A binder for this barnase inhibitor from Gammaproteobacteria faces a surface of mixed chemistry. Exposed nonpolar side chains, which favor burial, lie among charged and polar groups, which give up water readily only when offered another partner. The starting design is a 94-residue minibinder that meets this surface with two helices.

Target sequence: MKHLGLDLRPGIVRLEDPLDADAVVERLAAAGFCAVRVDRAPVFDRETLMHALYQALQLPAWFGFNLDALADALAALEAINGRRWVLVFQDFTVLEDSDPELAETFCEIVDEACALPKAGLVAAVLLAGRT

Starting binder sequence: STDFLKERYEEGFAPREEAIELYEEAKERLRAFRRRHGRSRAGRTGEQAREEEELEHDVHWYEKLVELYELMFEGLPKLIEKLEREEEEARRRQ

Folding the sequences together gives this model.
């Protein structure tokens, strides 16, 4: 986990090992991050992506459930008790397969948010899925 | 293989039921607050206004959680059918 470069705010991190998302979340929490699994319900289109992120990131009621609103929300995201955020997806390939343009746009939004000077979001960790 | 998606579909029934219960509870908390303090926002203290906003956010939060599971139940079978069709077409080309 420490070798993931999270002190540098890497944005999108793709891990090819068959790791369990809940185990990754637990280890990231032990390492001092606010880590959340996004895709407890499968994420496969725009609506499921927006709703899953709304829940996982505890977004405010004014969130607009669209990509522009998501970009703004991630840019404004703040650490909780000094713990910056890491998103974890177990099966991001489901979204890549079902809506590849959306998956690409989401990754760009994450990378841009993580690059901001006072970013509260460090990374989205995309796991290879469980066998 | 689409088997794990079928498993996630079946696993969604219990958390959907829980989300509905939490949503109804959140609505009752807001209704109880409004019974105690009236439905008009006029005369709210700063603390009462903040409490009402939190209760309203909870209702919205659980409403969207219920919607997430409804979106899954509506869309996931279509995705599974699409992926199974694509697998069958790939086999025929071999």
């Amino acid at each position: 986990m420490k070798h993931l470069g999270l002190d540098l705010r890497p944005g999108i991190v793709r891990l090819e090992d068959p790791l369990d998302a809940d185990a990754v979340v637990e280890r990231l929490a032990a390492a001092g991050f606010c880590a959340v699994r996004v895709d407890r319900a499968p994420v496969f289109d725009r609506e499921t992506l927006m709703h899953a992120l709304y829940q996982a990131l505890q977004l405010p009621a004014w969130f607009g459930f669209n990509l522009d609103a998501l970009a703004d929300a991630l840019a404004a995201l703040e650490a909780i008790n000094g713990r910056r955020w890491v998103l974890v997806f177990q099966d991001f390939t489901v979204l890549e397969d079902s809506d590849p343009e959306l998956a690409e746009t989401f990754c760009e939004i994450v990378d841009e948010a993580c690059a901001l000077p006072k970013a509260g979001l460090v990374a989205a960790v995309l796991l290879a899925g469980r066998t | 293989s689409t088997d794990f998606l079928k498993e996630r579909y079946e696993e969604g029934f219990a958390p959907r039921e829980e989300a509905i219960e939490l949503y109804e509870e959140a609505k009752e908390r807001l209704r109880a607050f409004r019974r105690r303090h009236g439905r008009s926002r006029a005369g709210r203290t700063g603390e009462q206004a903040r409490e009402e906003e939190e209760l309203e956010h909870d209702v919205h939060w659980y409403e969207k959680l219920v919607e997430l599971y409804e979106l899954m139940f509506e869309g996931l079978p279509k995705l599974i059918e699409k992926l199974e069709r694509e697998e069958e077409e790939a086999r025929r080309r071999q």

All structures and outcomes here are computed rather than measured, with the effect of each change deduced from how a model rates the predicted interface. Each candidate is a set of binder edits made to the reference, the best design so far, and is compared with it.

## Candidate 1: positions 69, 76 and 79

The edits are Y69L, L76M and L79V. Binder Y69 grazes target A41, L76 rests on target P42 and F44, and L79 also meets F44.

Computed binding goes down sharply, and no reliable complex emerges. The new side chains are all nonpolar, so shape may matter here as well as hydrophobicity. The starting design remains the reference.

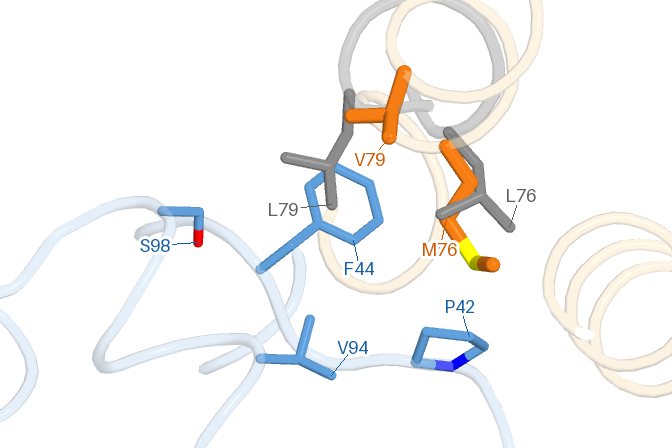
L79V and L76M, overlaid on the reference pose near target P42 and F44, with old side chains gray, new ones orange and target residues blue. Throughout, dashed lines are the polar contacts of just the one model drawn; the text goes by what most predictions agree on, which may be fewer bonds.

## Candidate 2: positions 8 and 76

R8E reverses the charge of a binder arginine that forms a salt bridge with target D91, lies against P42 and sits near R37 and R130. L76Q replaces the leucine on target P42 and F44.

The pair is predicted to be strongly deleterious and is dropped. The model cannot place this binder with confidence. Glutamate could repel target D91, and glutamine is a poor partner for nonpolar rings.

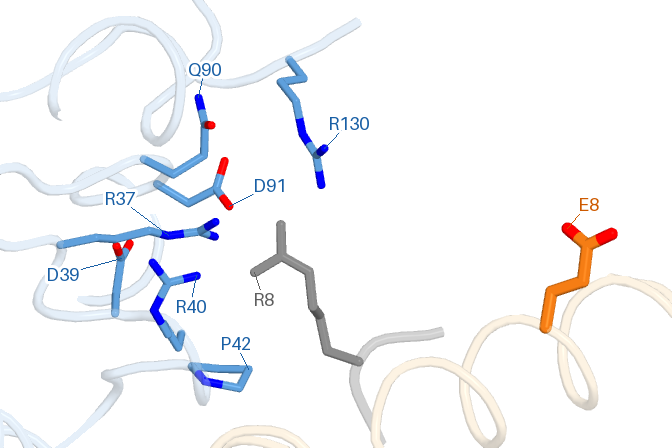
R8E, overlaid on the reference pose near target R37, P42 and D91.

## Candidate 3: positions 7 and 72

E7R changes a first-helix residue with no consistent target contact, while M72V shortens a second-helix side chain lying on target P42.

Computed binding goes up, and this candidate becomes the reference. V72 still covers P42, and R7 finds no steady partner. Binder R8 gains hydrogen bonds to the backbone of target D39 and R40 and is no longer close to R130, while binder H60 loses its hydrogen bond to the backbone of target A61. Better seating of R8 may explain the gain, though neither edit can be credited alone.

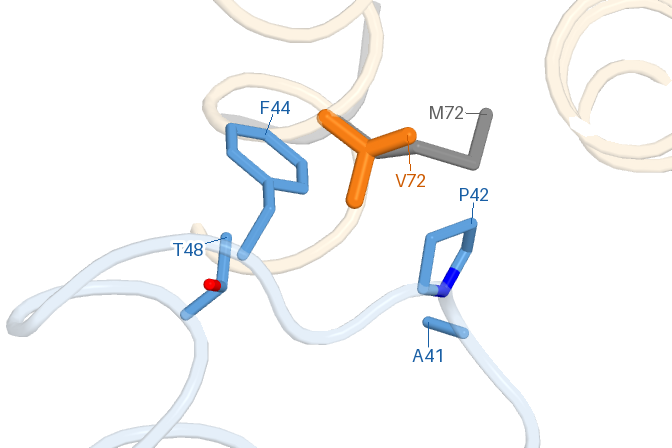
M72V beside target A41, P42, F44 and T48.

## Candidate 4: positions 8, 64 and 67

R8M, K64D and E67D come together. Binder R8 holds target D91 and the D39–R40 backbone, K64 lies against target H51, Y54 and F65, and E67 hydrogen-bonds to H51.

The set is predicted to weaken binding greatly, leaving no dependable pose, and is discarded. Methionine cannot reproduce arginine's polar bonds, and the short aspartates may fail to reach their predecessors' partners.

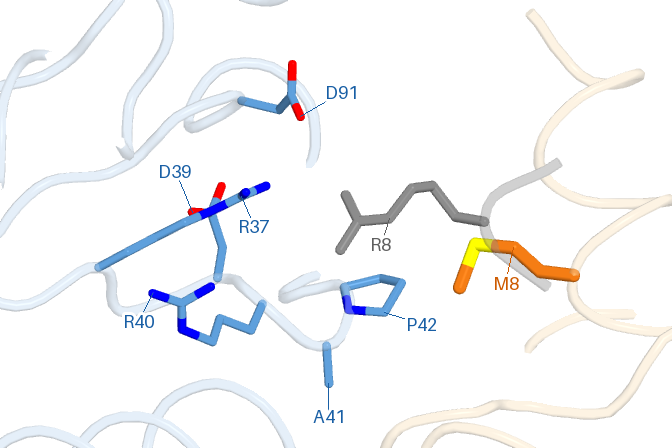
R8M, overlaid on the reference pose near target D39, R40 and D91.

## Candidate 5: positions 61, 68 and 69

The edits are W61L, L68K and Y69K. Binder W61 sits against target Y54, Q55 and Q58, hydrogen-bonding to Q55. L68 touches target A41, T48 and H51, and Y69 leans on A41.

This combination is computed to be highly unfavorable, and the reference stands. The binder's placement becomes uncertain. Burying lysine charges at the interface is probably costly, and leucine offers much less surface than tryptophan.

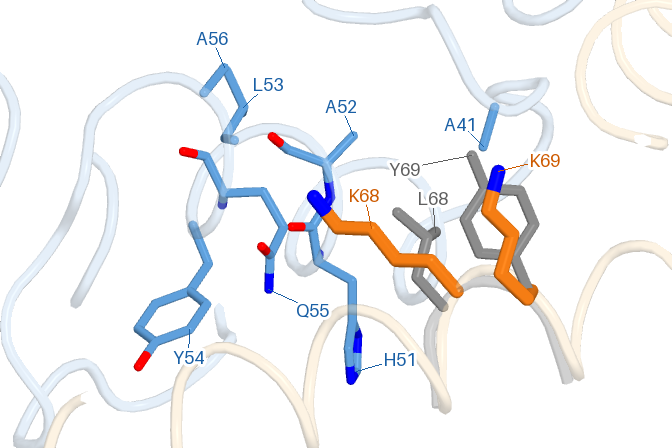
L68K and Y69K, overlaid on the reference pose near target A41, H51 and A52.

## Candidate 6: positions 61, 79 and 86

W61F shrinks the ring on target Y54, Q55 and Q58. L79V shortens a leucine touching target F44 and S98, and E86R reverses a charge that has no regular partner.

These edits are predicted to strengthen binding, and all carry forward into the new reference. F61 keeps the same neighbors and the backbone hydrogen bond to Q55, giving up only tryptophan's additional bond. V79 retains F44 but leaves S98. R86 hydrogen-bonds to the backbone of target D97, a plausible but unisolated source of the gain. Since L79V is tolerated here, candidate 1 more likely suffered from its other edits.

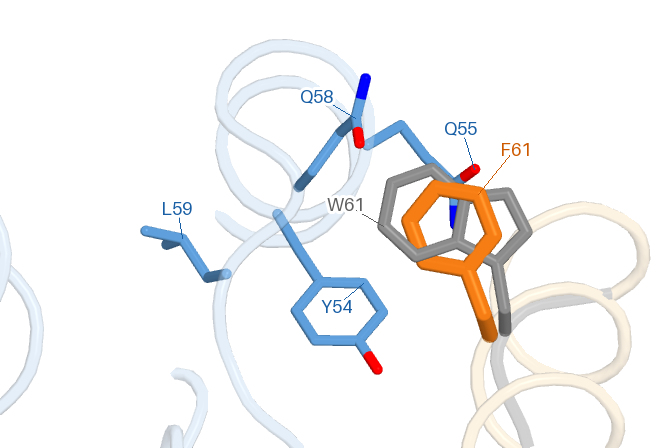
W61F against target Y54, Q55, Q58 and L59.

## Candidate 7: positions 65, 71 and 76

L65E, L71F and L76Y replace binder leucines that touch, respectively, target Q55, target E47 and H51, and target P42 and F44.

Computed binding goes down, so the leucines stay. Each replacement keeps its partners, but binder F4 and L5 lose touch with target V94. The larger rings may nudge the first helix away, although the charge added at 65 could also contribute.

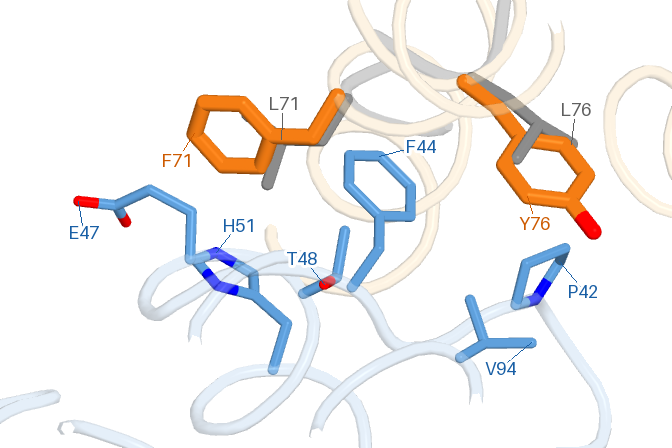
L71F and L76Y among target P42, F44, E47 and H51.

## Candidate 8: positions 64 and 71

K64W puts a bulky ring where binder lysine meets target H51, Y54 and F65. L71Q makes the contact with target E47 and H51 polar.

The change is predicted to be severely deleterious and is not kept. No convincing pose remains. Tryptophan may not fit where a flexible lysine does, and glutamine sacrifices nonpolar packing.

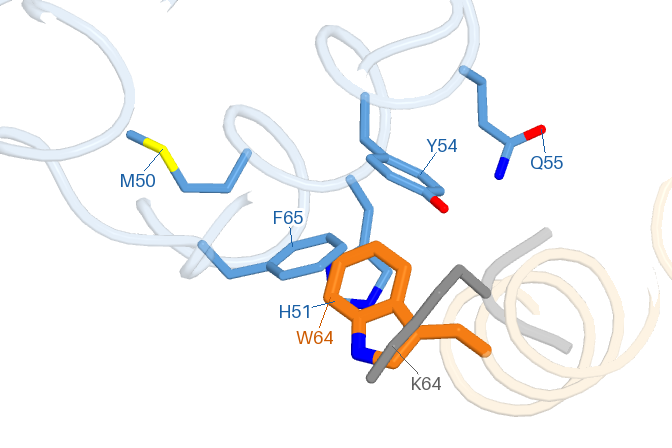
K64W, overlaid on the reference pose near target H51, Y54 and F65.

## Candidate 9: positions 64, 68 and 82

This candidate combines K64T, L68F and K82S. Binder K64 adjoins target H51, Y54 and F65, L68 meets target A41, T48 and H51, and K82 hydrogen-bonds to the backbone of target S98.

Computed binding falls steeply, and the reference is retained. T64 and F68 keep their neighbors, F68 adding target A52, but S82 only brushes target D97. Binder L5 gains target P42 and V72 gains A41, yet binder F4 leaves target D91 and V94, and R8 loses its salt bridge. Extra bulk at 68 may tilt the binder, trading established contacts for less useful ones.

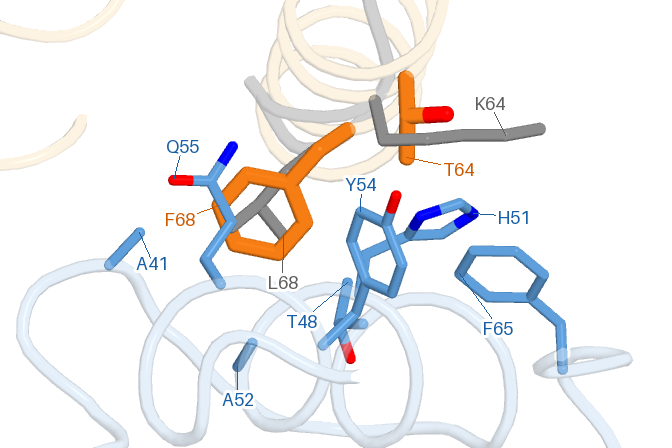
L68F and K64T beside target T48, H51, A52, Y54 and F65.

## Candidate 10: positions 76 and 86

L76G removes the side chain covering target P42 and F44, and R86Q replaces the arginine bonded to the backbone of target D97.

The edits are computed to be very unfavorable and are set aside. The model finds no settled arrangement. Glycine would uncover the nonpolar patch, and it also tends to destabilize helices.

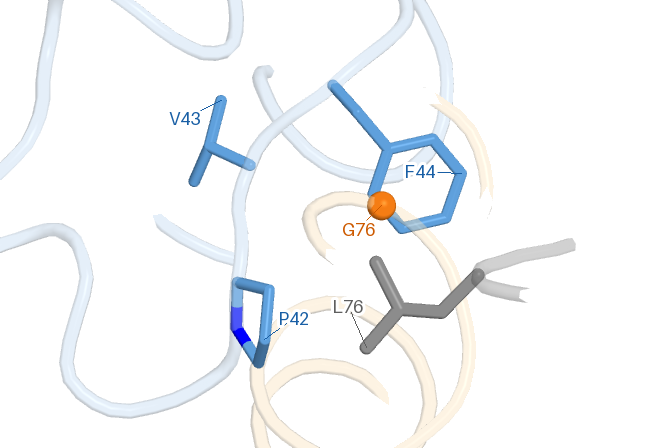
L76G, overlaid on the reference pose near target P42, V43 and F44.

## Candidate 11: positions 64, 76 and 86

L76G returns, now with K64M and R86W. The original residues contact target P42 and F44 (from 76), H51, Y54 and F65 (from 64), and D97 (from 86).

Again the edits are predicted to weaken binding drastically, with no trustworthy pose, and none is kept. Methionine resembles lysine without its charge, but the accompanying glycine and tryptophan prevent a verdict on that swap.

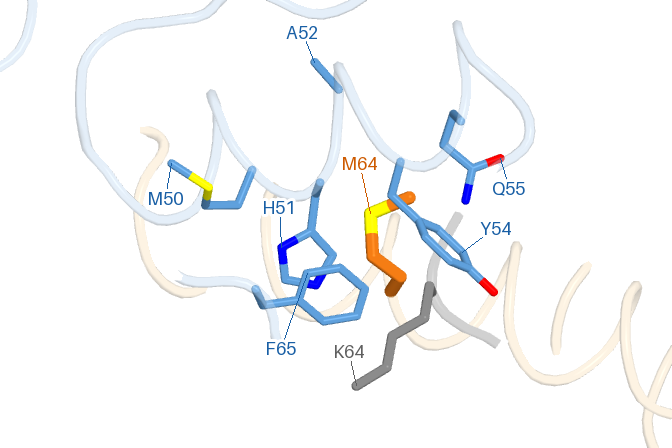
K64M, overlaid on the reference pose near target H51, Y54 and F65.

## Candidate 12: positions 8 and 86

R8Q and R86I replace binder arginines, the first engaging target D39, R40, P42 and D91, the second target D97.

Computed binding goes far down, and both arginines stay. The binder shifts: I86 touches D97, but Q8 has no lasting partner. Binder F4 loses target D91 and V94, and binder H57 loses target A61. Glutamine seems to supply neither the reach nor the surface to hold the first helix in place.

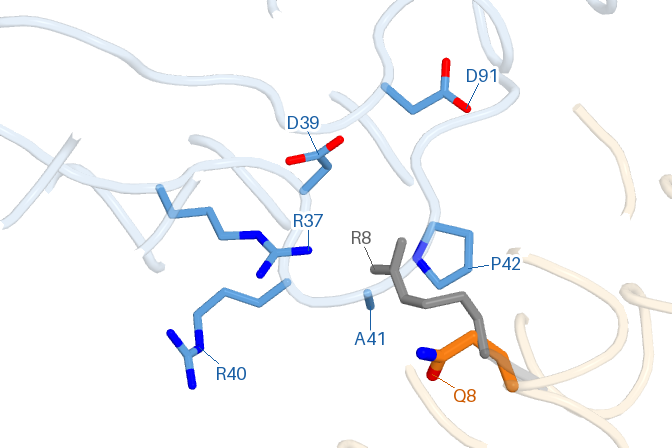
R8Q near target D39, R40, P42 and D91.

## Candidate 13: positions 8 and 57

R8W replaces the same salt-bridging arginine. H57W enlarges a binder histidine that touches target A61 and hydrogen-bonds to the backbone of target L59.

The pair is predicted to be neutral, so the reference is unchanged. W8 lacks the salt bridge but bonds to the backbone of target R40 and covers A41 and P42. W57 keeps histidine's contacts and adds target Q58 and P60. Added packing at either position may offset the lost charge pair, which is evidently dispensable in this setting.

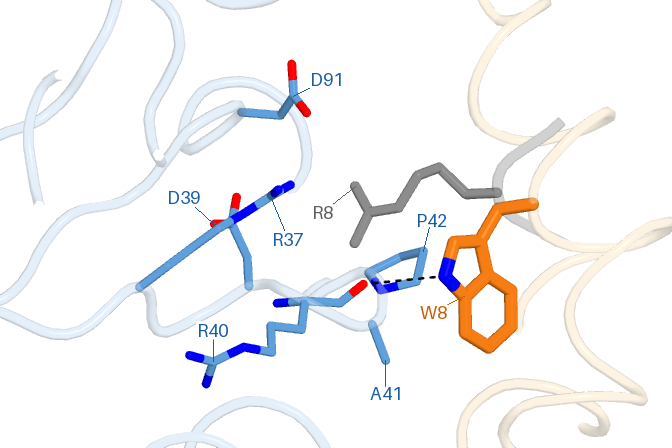
R8W near target R40, A41, P42 and D91.

## Candidate 14: positions 61, 64 and 75

The edits are F61L, K64T and G75L. Binder F61 rests on target Y54, Q55 and Q58, K64 lies along H51, Y54 and F65, and G75 only skims target F44.

Together they are computed to be strongly unfavorable and are rejected. No clear binding mode survives. Smaller residues at 61 and 64 may leave target Y54 poorly covered, while leucine at 75 could crowd F44.

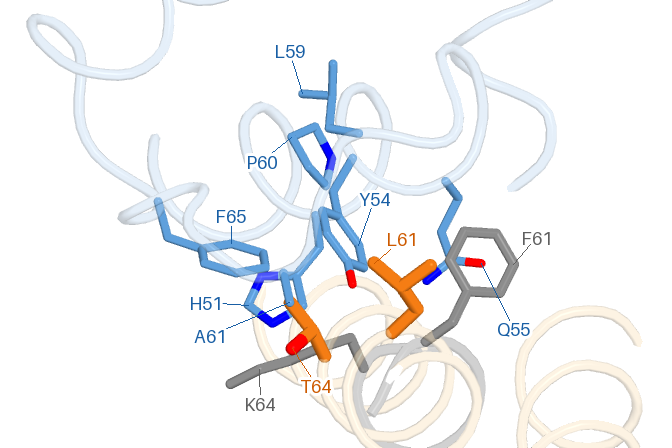
K64T and F61L, overlaid on the reference pose near target H51, Y54, Q55 and F65.

## Candidate 15: positions 71, 76 and 83

L71F, L76S and L83N alter binder leucines that meet target E47 and H51, cover target P42 and F44, and graze target D97, respectively.

Computed binding drops heavily, the pose is unresolved, and the reference holds. Candidate 7 kept a pose with F71, so suspicion falls on the polar replacements, especially a small serine facing nonpolar rings.

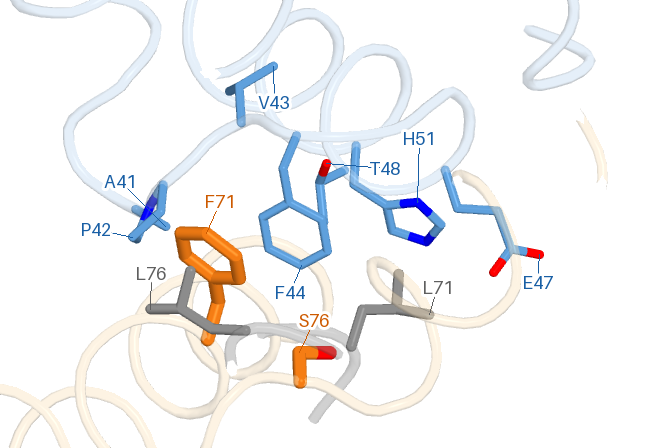
L71F and L76S, overlaid on the reference pose near target P42, F44, E47 and H51.

## Candidate 16: positions 16, 57 and 72

R16Y changes a binder residue without a steady target contact. H57Y alters the contact with target L59 and A61, and V72A trims the side chain on target P42.

Computed binding is essentially unchanged, and the edits are not adopted. Y16 stays unengaged. Y57 hydrogen-bonds to the backbone of target Q58 and L59 and touches P60 and A61, while A72 only brushes target P42, F44 and T48. Binder H60 gains a hydrogen bond to target Y54. Gains around 57 may balance thinner packing at 72, or both positions may simply be tolerant.

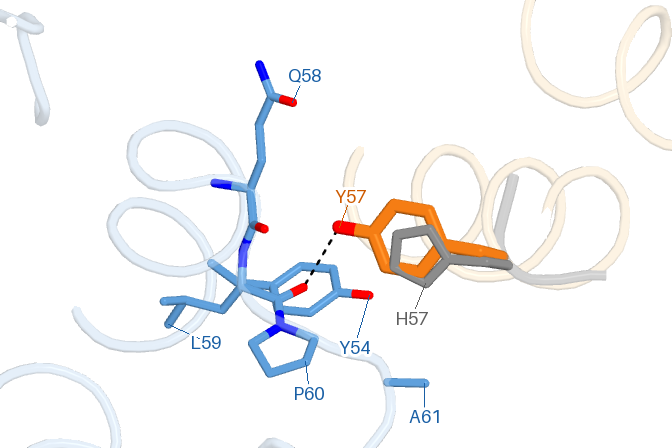
H57Y beside target Q58, L59, P60 and A61.

## Candidate 17: positions 76 and 79

L76K and V79I change the binder residues on target F44, the first of which also covers P42.

The pair is predicted to be highly deleterious, yields no credible pose, and is dropped. Because both leucine and valine serve at 79, isoleucine is the lesser suspect; a charge on the nonpolar patch is the likelier cause.

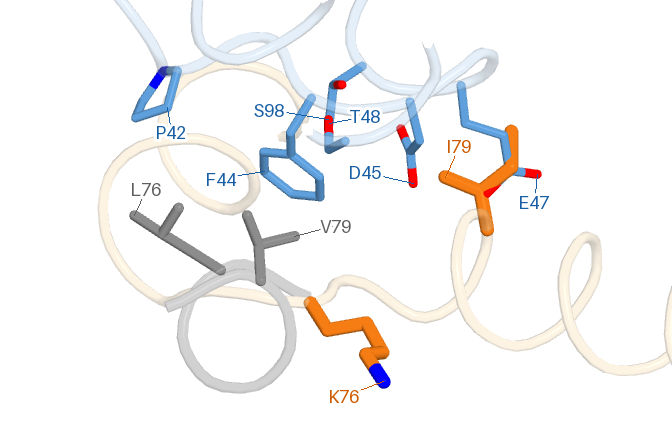
L76K and V79I, overlaid on the reference pose near target P42 and F44.

## The final design and the target's preferences

The best design is candidate 6, carrying E7R, W61F, M72V, L79V and E86R. Its modelled interface is confident, and its predicted binding is far better than that of the start.

Final binder sequence: STDFLKRRYEEGFAPREEAIELYEEAKERLRAFRRRHGRSRAGRTGEQAREEEELEHDVHFYEKLVELYELVFEGLPKVIEKLERREEEARRRQ

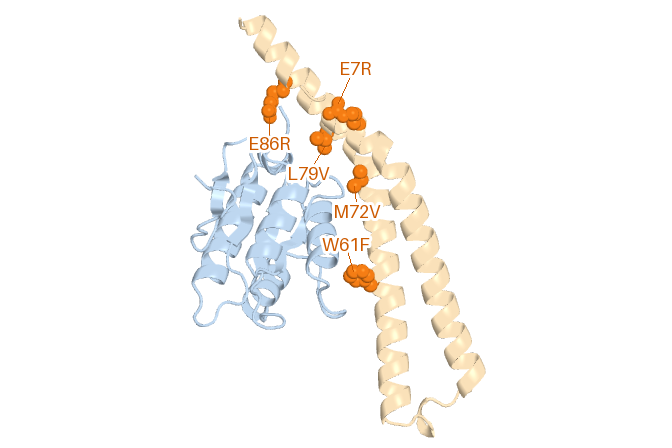
The final complex, with target pale blue, binder pale orange and side chains that differ from the start as orange spheres.

The predictions favor nonpolar cover for target P42 and F44: leucine at binder position 76, flanked by modest side chains such as valine at 72 and 79. Every candidate replacing L76 does worse, although each also carries other edits.

Along the target helix bearing H51, Y54 and Q55, they favor an aromatic ring at binder position 61, a long, flexible lysine at 64, and leucines at 68 and 71. At binder position 8, they favor arginine, which bonds to target D91 and the D39–R40 backbone, though tryptophan is tolerated alongside H57W. Binder F4 against target V94 and R86 reaching target D97 also accompany the best result, while position 57 accepts several rings.

By the same predictions, the changes to avoid are glycine, polar or charged residues at 76, lysines at 68 and 69, short side chains at 64, and added bulk that may draw the first helix away from target D91 and V94.